The target was a RusA family crossover junction endodeoxyribonuclease, or possibly one domain of it. Enzymes of this family cut four-way DNA junctions.

Target sequence: MEIETIYGQVIAKANNYQAVPGKDGQKRIIKNDRIREYEKSFCLQCKKYRGRRISGRFKLFIRVWHGSIRFDLDNALKTILDCLQMVEAITNDSLCFEIHAEKRIDQRNPRVEFGLEEINEQKNIFSQNKAI

The binder was a 116-residue nanobody, numbered here sequentially rather than by an antibody scheme.

Starting binder: EVKLVESGGGLVQPGGSLRLSCAASGSDQIFFLMGWYRQTPGKQRDLVADITIFGSTDYGDSVKGRFTISRDNTKNTVYLQMNSLKPEDTAVYYCYGISDDFSLYWGQGTQVTVSS

The predicted pose of the binder on its target:
Amino acid sequence: MEIETIYGQVIAKANNYQAVPGKDGQKRIIKNDRIREYEKSFCLQCKKYRGRRISGRFKLFIRVWHGSIRFDLDNALKTILDCLQMVEAITNDSLCFEIHAEKRIDQRNPRVEFGLEEINEQKNIFSQNKAI
Amino acid sequence: EVKLVESGGGLVQPGGSLRLSCAASGSDQIFFLMGWYRQTPGKQRDLVADITIFGSTDYGDSVKGRFTISRDNTKNTVYLQMNSLKPEDTAVYYCYGISDDFSLYWGQGTQVTVSS
Repeated sequence: MEIETIYGQVIAKANNYQAVPGKDGQKRIIKNDRIREYEKSFCLQCKKYRGRRISGRFKLFIRVWHGSIRFDLDNALKTILDCLQMVEAITNDSLCFEIHAEKRIDQRNPRVEFGLEEINEQKNIFSQNKAI
Repeated sequence: EVKLVESGGGLVQPGGSLRLSCAASGSDQIFFLMGWYRQTPGKQRDLVADITIFGSTDYGDSVKGRFTISRDNTKNTVYLQMNSLKPEDTAVYYCYGISDDFSLYWGQGTQVTVSS
């Protein structure tokens, strides 16, 4: 399994929409610049898995190095899966059947380290020799 | 509609050279990254080379020193000069680009065959 590192603080998607004044005095909802900048950086950095187009069920192995304890692991996972779909590492994030995730703190160098593995019956670590 | 159009593929003898081109048609978008991947049957796509809009390059280990990537930002075109070609370089070569709206585009691929 190849491991790829993407540098930068993962930005939580749920906190990145804001209302701004519109031209006609009505508010519009826009995506925050921070999530777009993270997505751009991810797209430029992701070179090993770009275009792999894993189309079957898959496992995500990930370590998230947050810059602060206040950042949640589960919100980071949503952002990363979206980014993996954007770069065509995977065809559909709904096919993620297993996540092995850790949160760590690194104030100086926030990043994610991840690998993807396509699921087949010989690779199911929780159901060895199980017939299904 | 944005299309990436590759050209320059074909059949070449070992030790020969080819120059691939890939142009974005139907778009005024800025491409922050353009480059090439290749794929052989039964294998995953592997990075060949890419180049940022500012000219920073990256190369796959197997092609470093033999291939040179360059781009013309005024034409939204990326080039791959392939020298000292080997049978192992035989693959379908895919152009790709990442635009300023972070959309990822792939070409349909061009066959490069290095006959032994």

The target's site combined helical residues (R36, E39, K40, C43, L44, M86, V87) with loop residues (C46, K47, R50, G51, R52, E88) and was rich in positive charge. At the start, the binder's CDR1 and CDR3 laid hydrophobic side chains against the helices, while CDR2 aspartates and framework residues met the basic loop.

Nothing was assayed, so all structures and effects on binding are model predictions. A script chose the swaps, applying each set to the incumbent, the best design up to that point.

## Variant 1: I98P, F102W

In this binder, I98P with F102W was predicted to reduce binding. Both lay in CDR3, where I98 had rested against target C43, and F102 against target R36 and K40. The variant could not be placed reliably, so its contacts were unknown. Proline restricts the backbone and tryptophan needs more room, and either could have disturbed the loop.

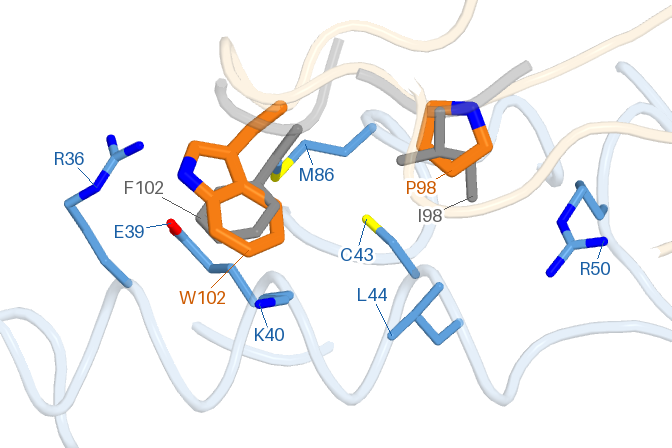
F102W and I98P laid onto the incumbent's pose near target R36, K40 and C43, with old side chains gray, new ones orange and target residues blue. Dashes in these pictures mark polar contacts in a single prediction; the text counts only contacts that most of the models share.

## Variant 2: F102L

The predicted effect of F102L on binding, judged against the incumbent, was an improvement. Leucine kept the phenylalanine's contacts with target R36 and K40 and also reached E39. These charged residues have hydrocarbon stems, and leucine probably fitted among them better than a flat ring. The swap was carried forward.

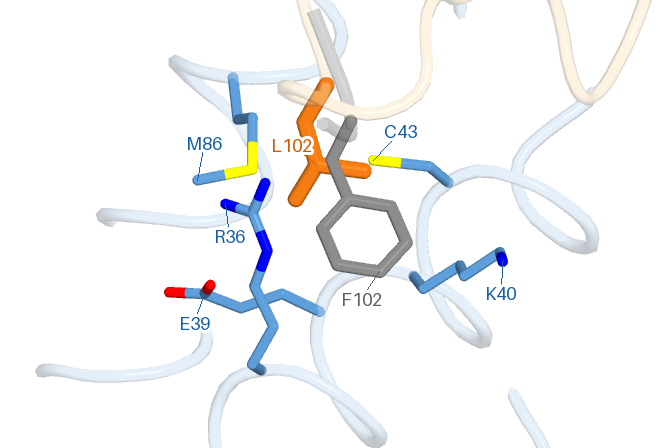
F102L with target R36, E39, K40, C43 and M86.

## Variant 3: F32L, D101S

Modelled binding after F32L and D101S was better than the incumbent's. In CDR1, F32 had lain against target K40 and L44, and leucine retained only K40. In CDR3, D101 had grazed target R36, whereas S101 formed a backbone hydrogen bond to it. That bond may have outweighed the lost packing, though neither swap was tried alone. Both were kept.

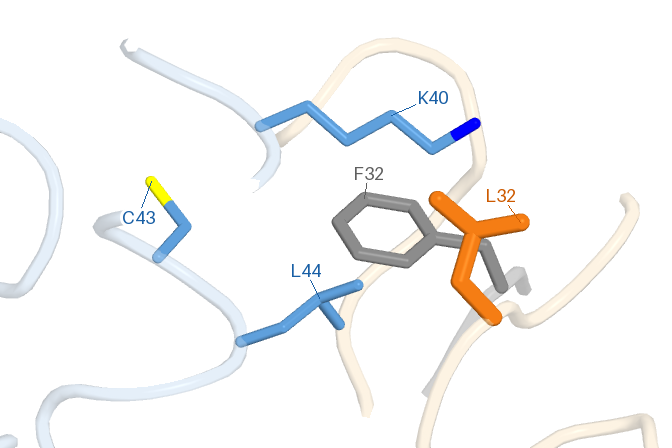
F32L with target K40, C43 and L44.

## Variant 4: S101W, L102R

The variant carrying S101W and L102R showed a large loss in predicted affinity. The incumbent had the backbone bond from S101 to target R36, with L102 nestled among target R36, E39, K40 and M86. No dependable pose emerged for the variant. Arginine may have been repelled by R36 and K40, and the neighboring tryptophan may have crowded the loop.

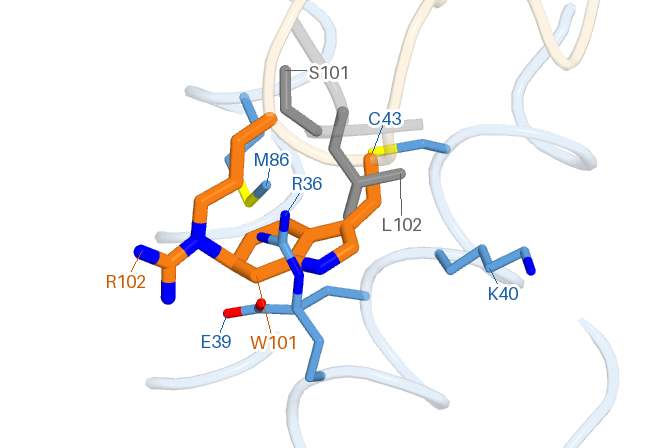
S101W and L102R laid onto the incumbent's pose near target R36, E39, K40 and M86.

## Variant 5: L33I, D50N, Y96F

One would expect the variant with L33I, D50N and Y96F to bind far more weakly than the incumbent. In CDR1, residue 33 left target L44 and only brushed Q45. In CDR2, neutral asparagine lost the salt bridges from D50 to target K47 and R50. In CDR3, phenylalanine lacked the tyrosine's hydroxyl and lost both the hydrogen bond and the packing with target R50.

The pose shifted, also parting S101 from target R36 and L102 from target M86. A weakened hold on the basic loop was a plausible cause.

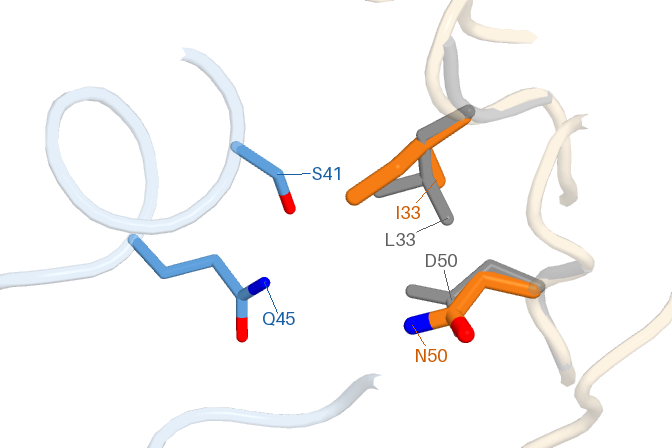
L33I and D50N with target S41 and Q45, the old binder laid onto the new pose.

## Variant 6: S101N, L102I, L104Q

Together, the CDR3 swaps S101N, L102I and L104Q reduced predicted binding. N101 preserved the backbone bond to target R36. I102 kept target R36 and K40 but exchanged E39 and M86 for C43. L104 had lain across target R50, V87 and E88, while polar glutamine held only V87. Binder I98 gained contact with target L44, but this apparently did not offset the packing given up.

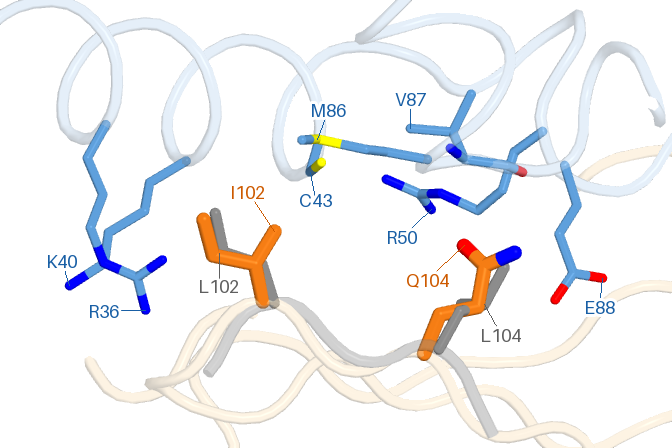
L102I and L104Q with target R36, K40, C43, R50, M86, V87 and E88.

## Variant 7: L32H, D50E, D58E

The computed effect of L32H, D50E and D58E on binding was a large reduction. L32 had leaned on target K40, while in CDR2, D50 paired with target K47 and R50, and D58 with K47. The variant's placement was too uncertain to read contacts from. Since glutamate preserves the charge, the extra side-chain length or the more polar histidine may have been responsible.

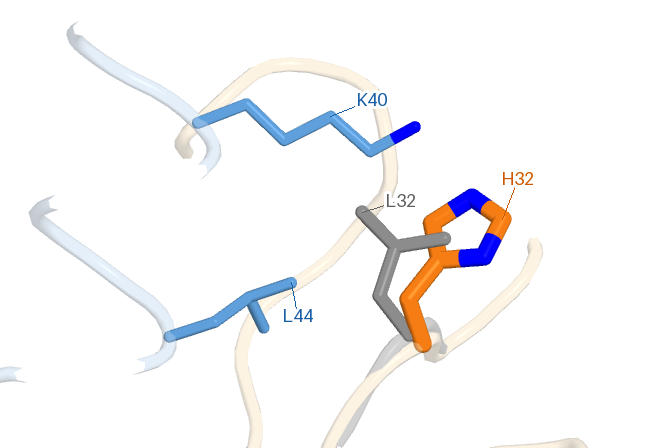
L32H laid onto the incumbent's pose near target K40 and L44.

## Variant 8: Q29E, F54D, D100E

After Q29E, F54D and D100E, predicted binding was better than the incumbent's. The contacts did not explain it. Residues 29 in CDR1 and 54 in CDR2 had no lasting contact with the target before or after, and residue 100 in CDR3 still only skimmed target R36. Added negative charge may have favored the basic site from a distance. All three swaps were carried forward.

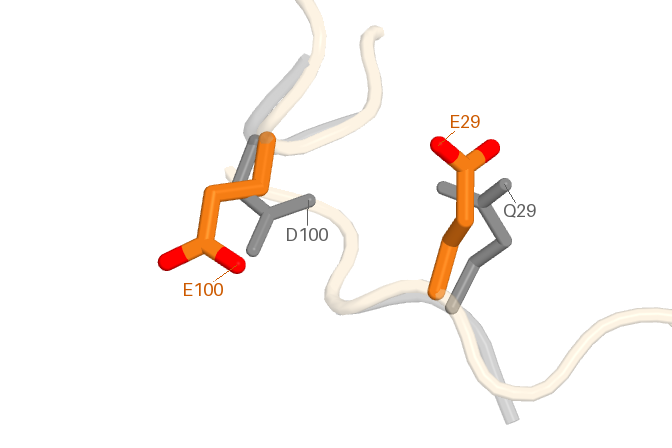
D100E and Q29E, with no target residue close enough to be drawn.

## Variant 9: D58W, L104N

Pairing D58W with L104N gave a loss in computed affinity. Tryptophan gave up the salt bridge and packing with target K47, making only glancing contact with K47 and R50. N104 hydrogen-bonded to the backbone of target M86 but abandoned the leucine's packing against target R50, V87 and E88. Binder framework residue Y37 also lost its bond to the K47 backbone. The new bond seemed a poor exchange.

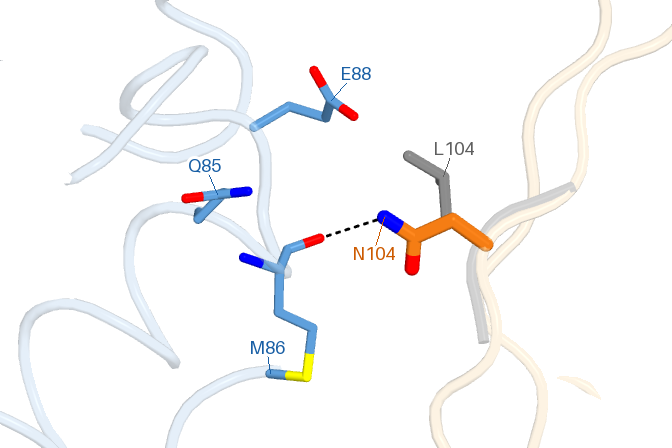
L104N with target Q85, M86 and E88, the old binder laid onto the new pose.

## Variant 10: D50W, L102P, L104I

The variant with D50W, L102P and L104I would be expected to bind much more weakly than the incumbent. W50 lay against target K47 but could not replace the salt bridges to K47 and R50. P102 retained only target E39, and I104 moved from the leucine's partners to target M86. Binder Y37 lost its bond to the K47 backbone, and binder L47 and D58 lost their packing against that lysine. The damage thus spanned both the helical and loop parts of the site.

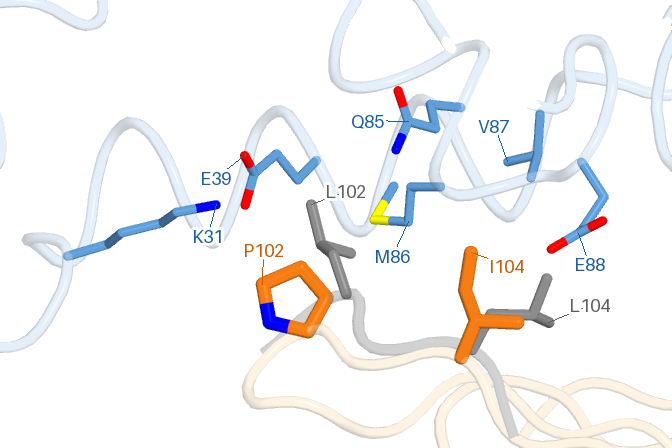
L102P and L104I with target E39, M86, V87 and E88, the old binder laid onto the new pose.

## Variant 11: E100D

In this binder, E100D left predicted binding about the same. Either acid made only marginal contact with target R36, so shortening the side chain while keeping its charge seemingly mattered little. The incumbent kept E100.

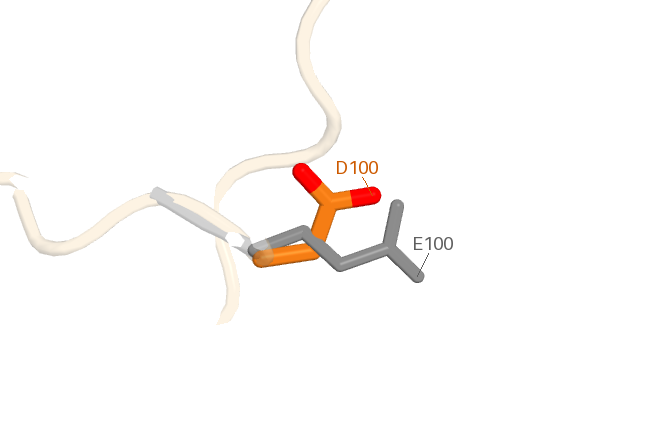
E100D, with no target residue near enough to be drawn.

## Variant 12: L32G, D58E, S101R

Judged against the incumbent, the modelled effect of L32G, D58E and S101R was a reduction in binding. Glycine removed the side chain that had met target K40, and R101 lost the backbone bond to target R36. E58 preserved both the packing and the salt bridge with target K47, and binder E100 gained a salt bridge to target K40. The contacts pointed toward positions 32 and 101 without separating them.

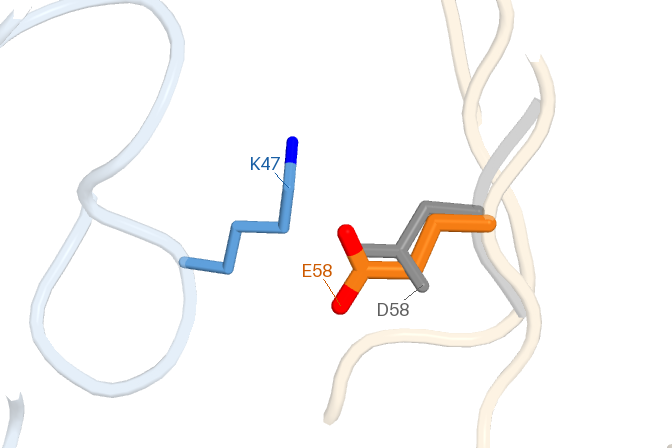
D58E with target K47.

## Variant 13: L33Y, E100D, L104I

Predicted binding after L33Y, E100D and L104I was far worse than the incumbent's. Y33 still met target L44, while D100 lost the faint contact with target R36. I104 held target V87 but not R50 or E88, and binder D58 stopped packing against target K47. Because E100D alone had been neutral, the bulkier tyrosine or the differently branched isoleucine was the likelier cause.

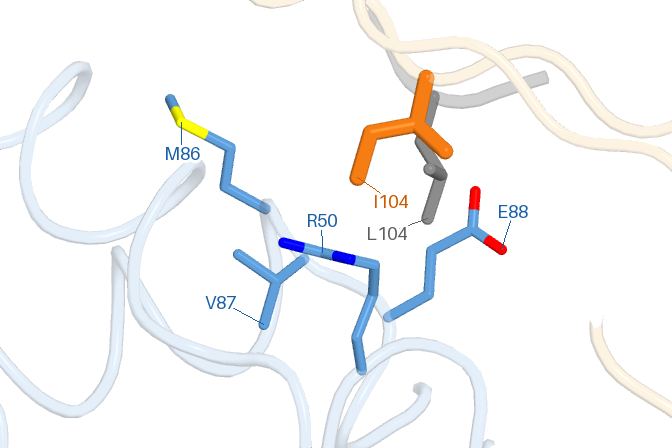
L104I with target R50, M86, V87 and E88.

## Variant 14: L33W, I98W, E100Q

Combining L33W, I98W and E100Q brought a large loss in predicted affinity. L33 and I98 had sat against the adjacent target residues L44 and C43, with E100 at the fringe of target R36. The variant found no trustworthy pose. Two tryptophans may have been too bulky for that stretch of helix, and glutamine also removed a negative charge.

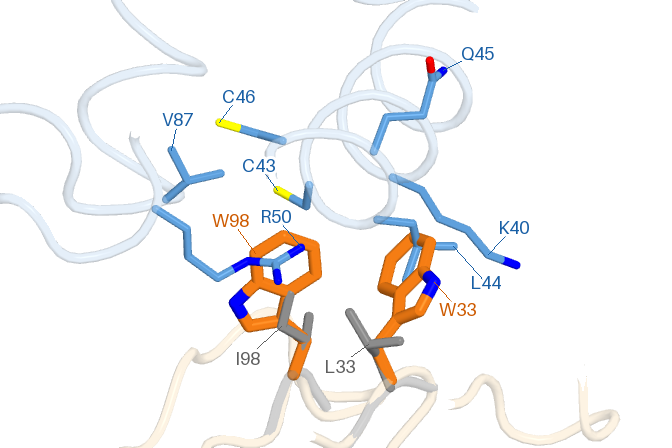
L33W and I98W laid onto the incumbent's pose near target K40, C43, L44 and R50.

## Variant 15: F31I, L33E, S99T

One would expect the variant with F31I, L33E and S99T to bind more tightly than the incumbent. Residues 31 in CDR1 and 99 in CDR3 made no persistent target contact in either form. E33 kept the leucine's packing against target L44 and added a salt bridge to target R50.

Meanwhile, binder D50 lost its bridge to R50, D58 its packing against target K47, and I98 its contact with target C43. Glutamate's ability to offer both a hydrocarbon stem and a charged tip may explain the net gain, although it was not tried alone. All three swaps were kept.

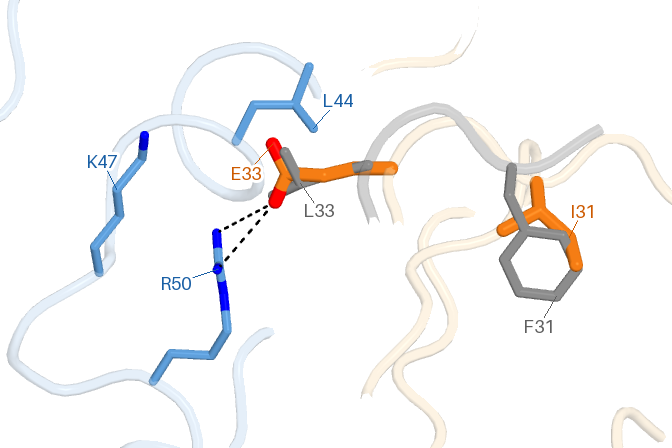
L33E and F31I with target L44, K47 and R50.

## Variant 16: S101R

On its own, S101R did not appreciably alter predicted binding. In this incumbent S101 only grazed target R36, and arginine restored a backbone hydrogen bond there. Any benefit may have been offset by placing positive charge near a basic site. The incumbent kept S101.

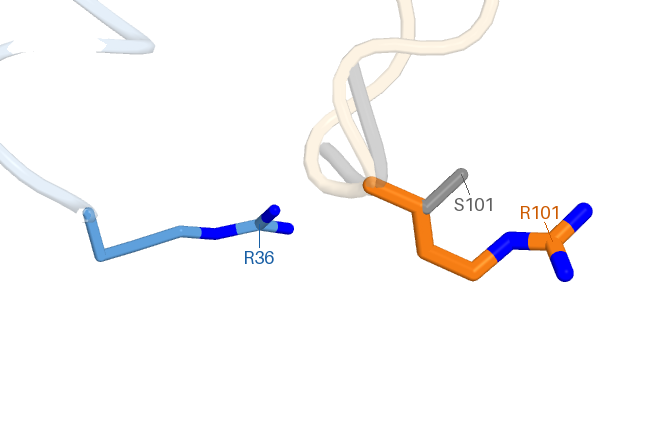
S101R with target R36.

## Variant 17: D50W, S101D, L102V

The predicted effect of D50W, S101D and L102V on binding was a large reduction. W50 replaced the salt bridge to target K47 with packing, and binder D58 lost its bridge to K47 too. D101, like serine, hardly reached target R36. The shorter V102 kept target K40 and gained C43 but lost R36, E39 and M86. A new bridge from binder E33 to target K47, and packing of I98 against target L44, evidently did not compensate.

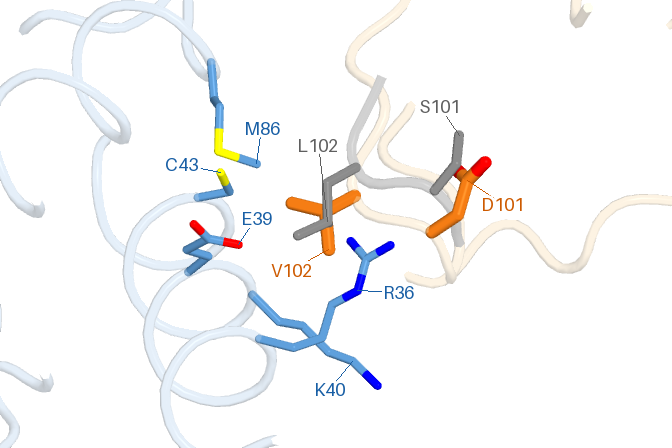
L102V and S101D with target R36, E39, K40, C43 and M86.

## What the predictions favored

Variant 15 was the best design overall, with a confidently modelled interface and far better predicted binding than the start. It carried Q29E, F31I, F32L, L33E, F54D, S99T, D100E, D101S and F102L.

Final binder: EVKLVESGGGLVQPGGSLRLSCAASGSDEIILEMGWYRQTPGKQRDLVADITIDGSTDYGDSVKGRFTISRDNTKNTVYLQMNSLKPEDTAVYYCYGITESLSLYWGQGTQVTVSS

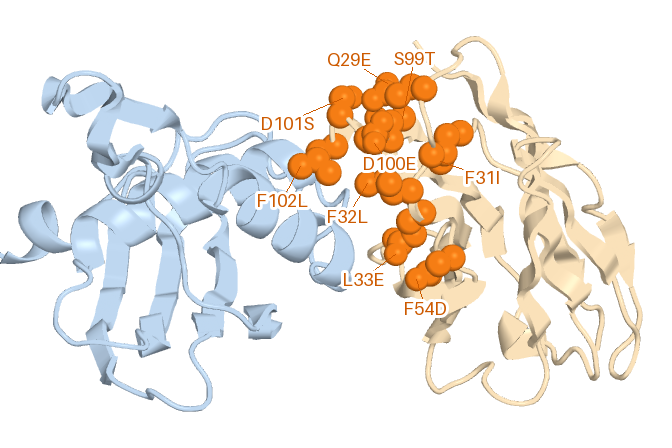
The whole final complex, with the target pale blue, the binder pale orange and side chains that differ from the start as orange spheres.

At the target's basic loop, the predictions favored acids and hydrogen-bonding aromatics. Binder D50 and D58 paired with target K47, and E33 bridged to target R50 while resting on L44. Binder Y37 and Y96 hydrogen-bonded to R50, with Y37 also holding the K47 backbone. The untested framework residues Q44, L47 and W106 met target R52, K47 and the G51/E88 pair, respectively.

Along the helices, the predictions favored leucines. Binder L32 lay against target K40, L102 among target R36, E39, K40 and M86, and L104 across target R50, V87 and E88. Leucine in place of phenylalanine at 102 was the only gain isolated to a single swap. Binder positions 100 and 101 were more tolerant, and the backbone bond to target R36 came from E100 in the final design.

The predictions disfavored variants that replaced D50, D58, Y96, L102 or L104, put aromatics at 33, or put proline or tryptophan at 98. Even conservative replacements appeared among them, but each came alongside other swaps, so these cautions applied most firmly to the combinations tried.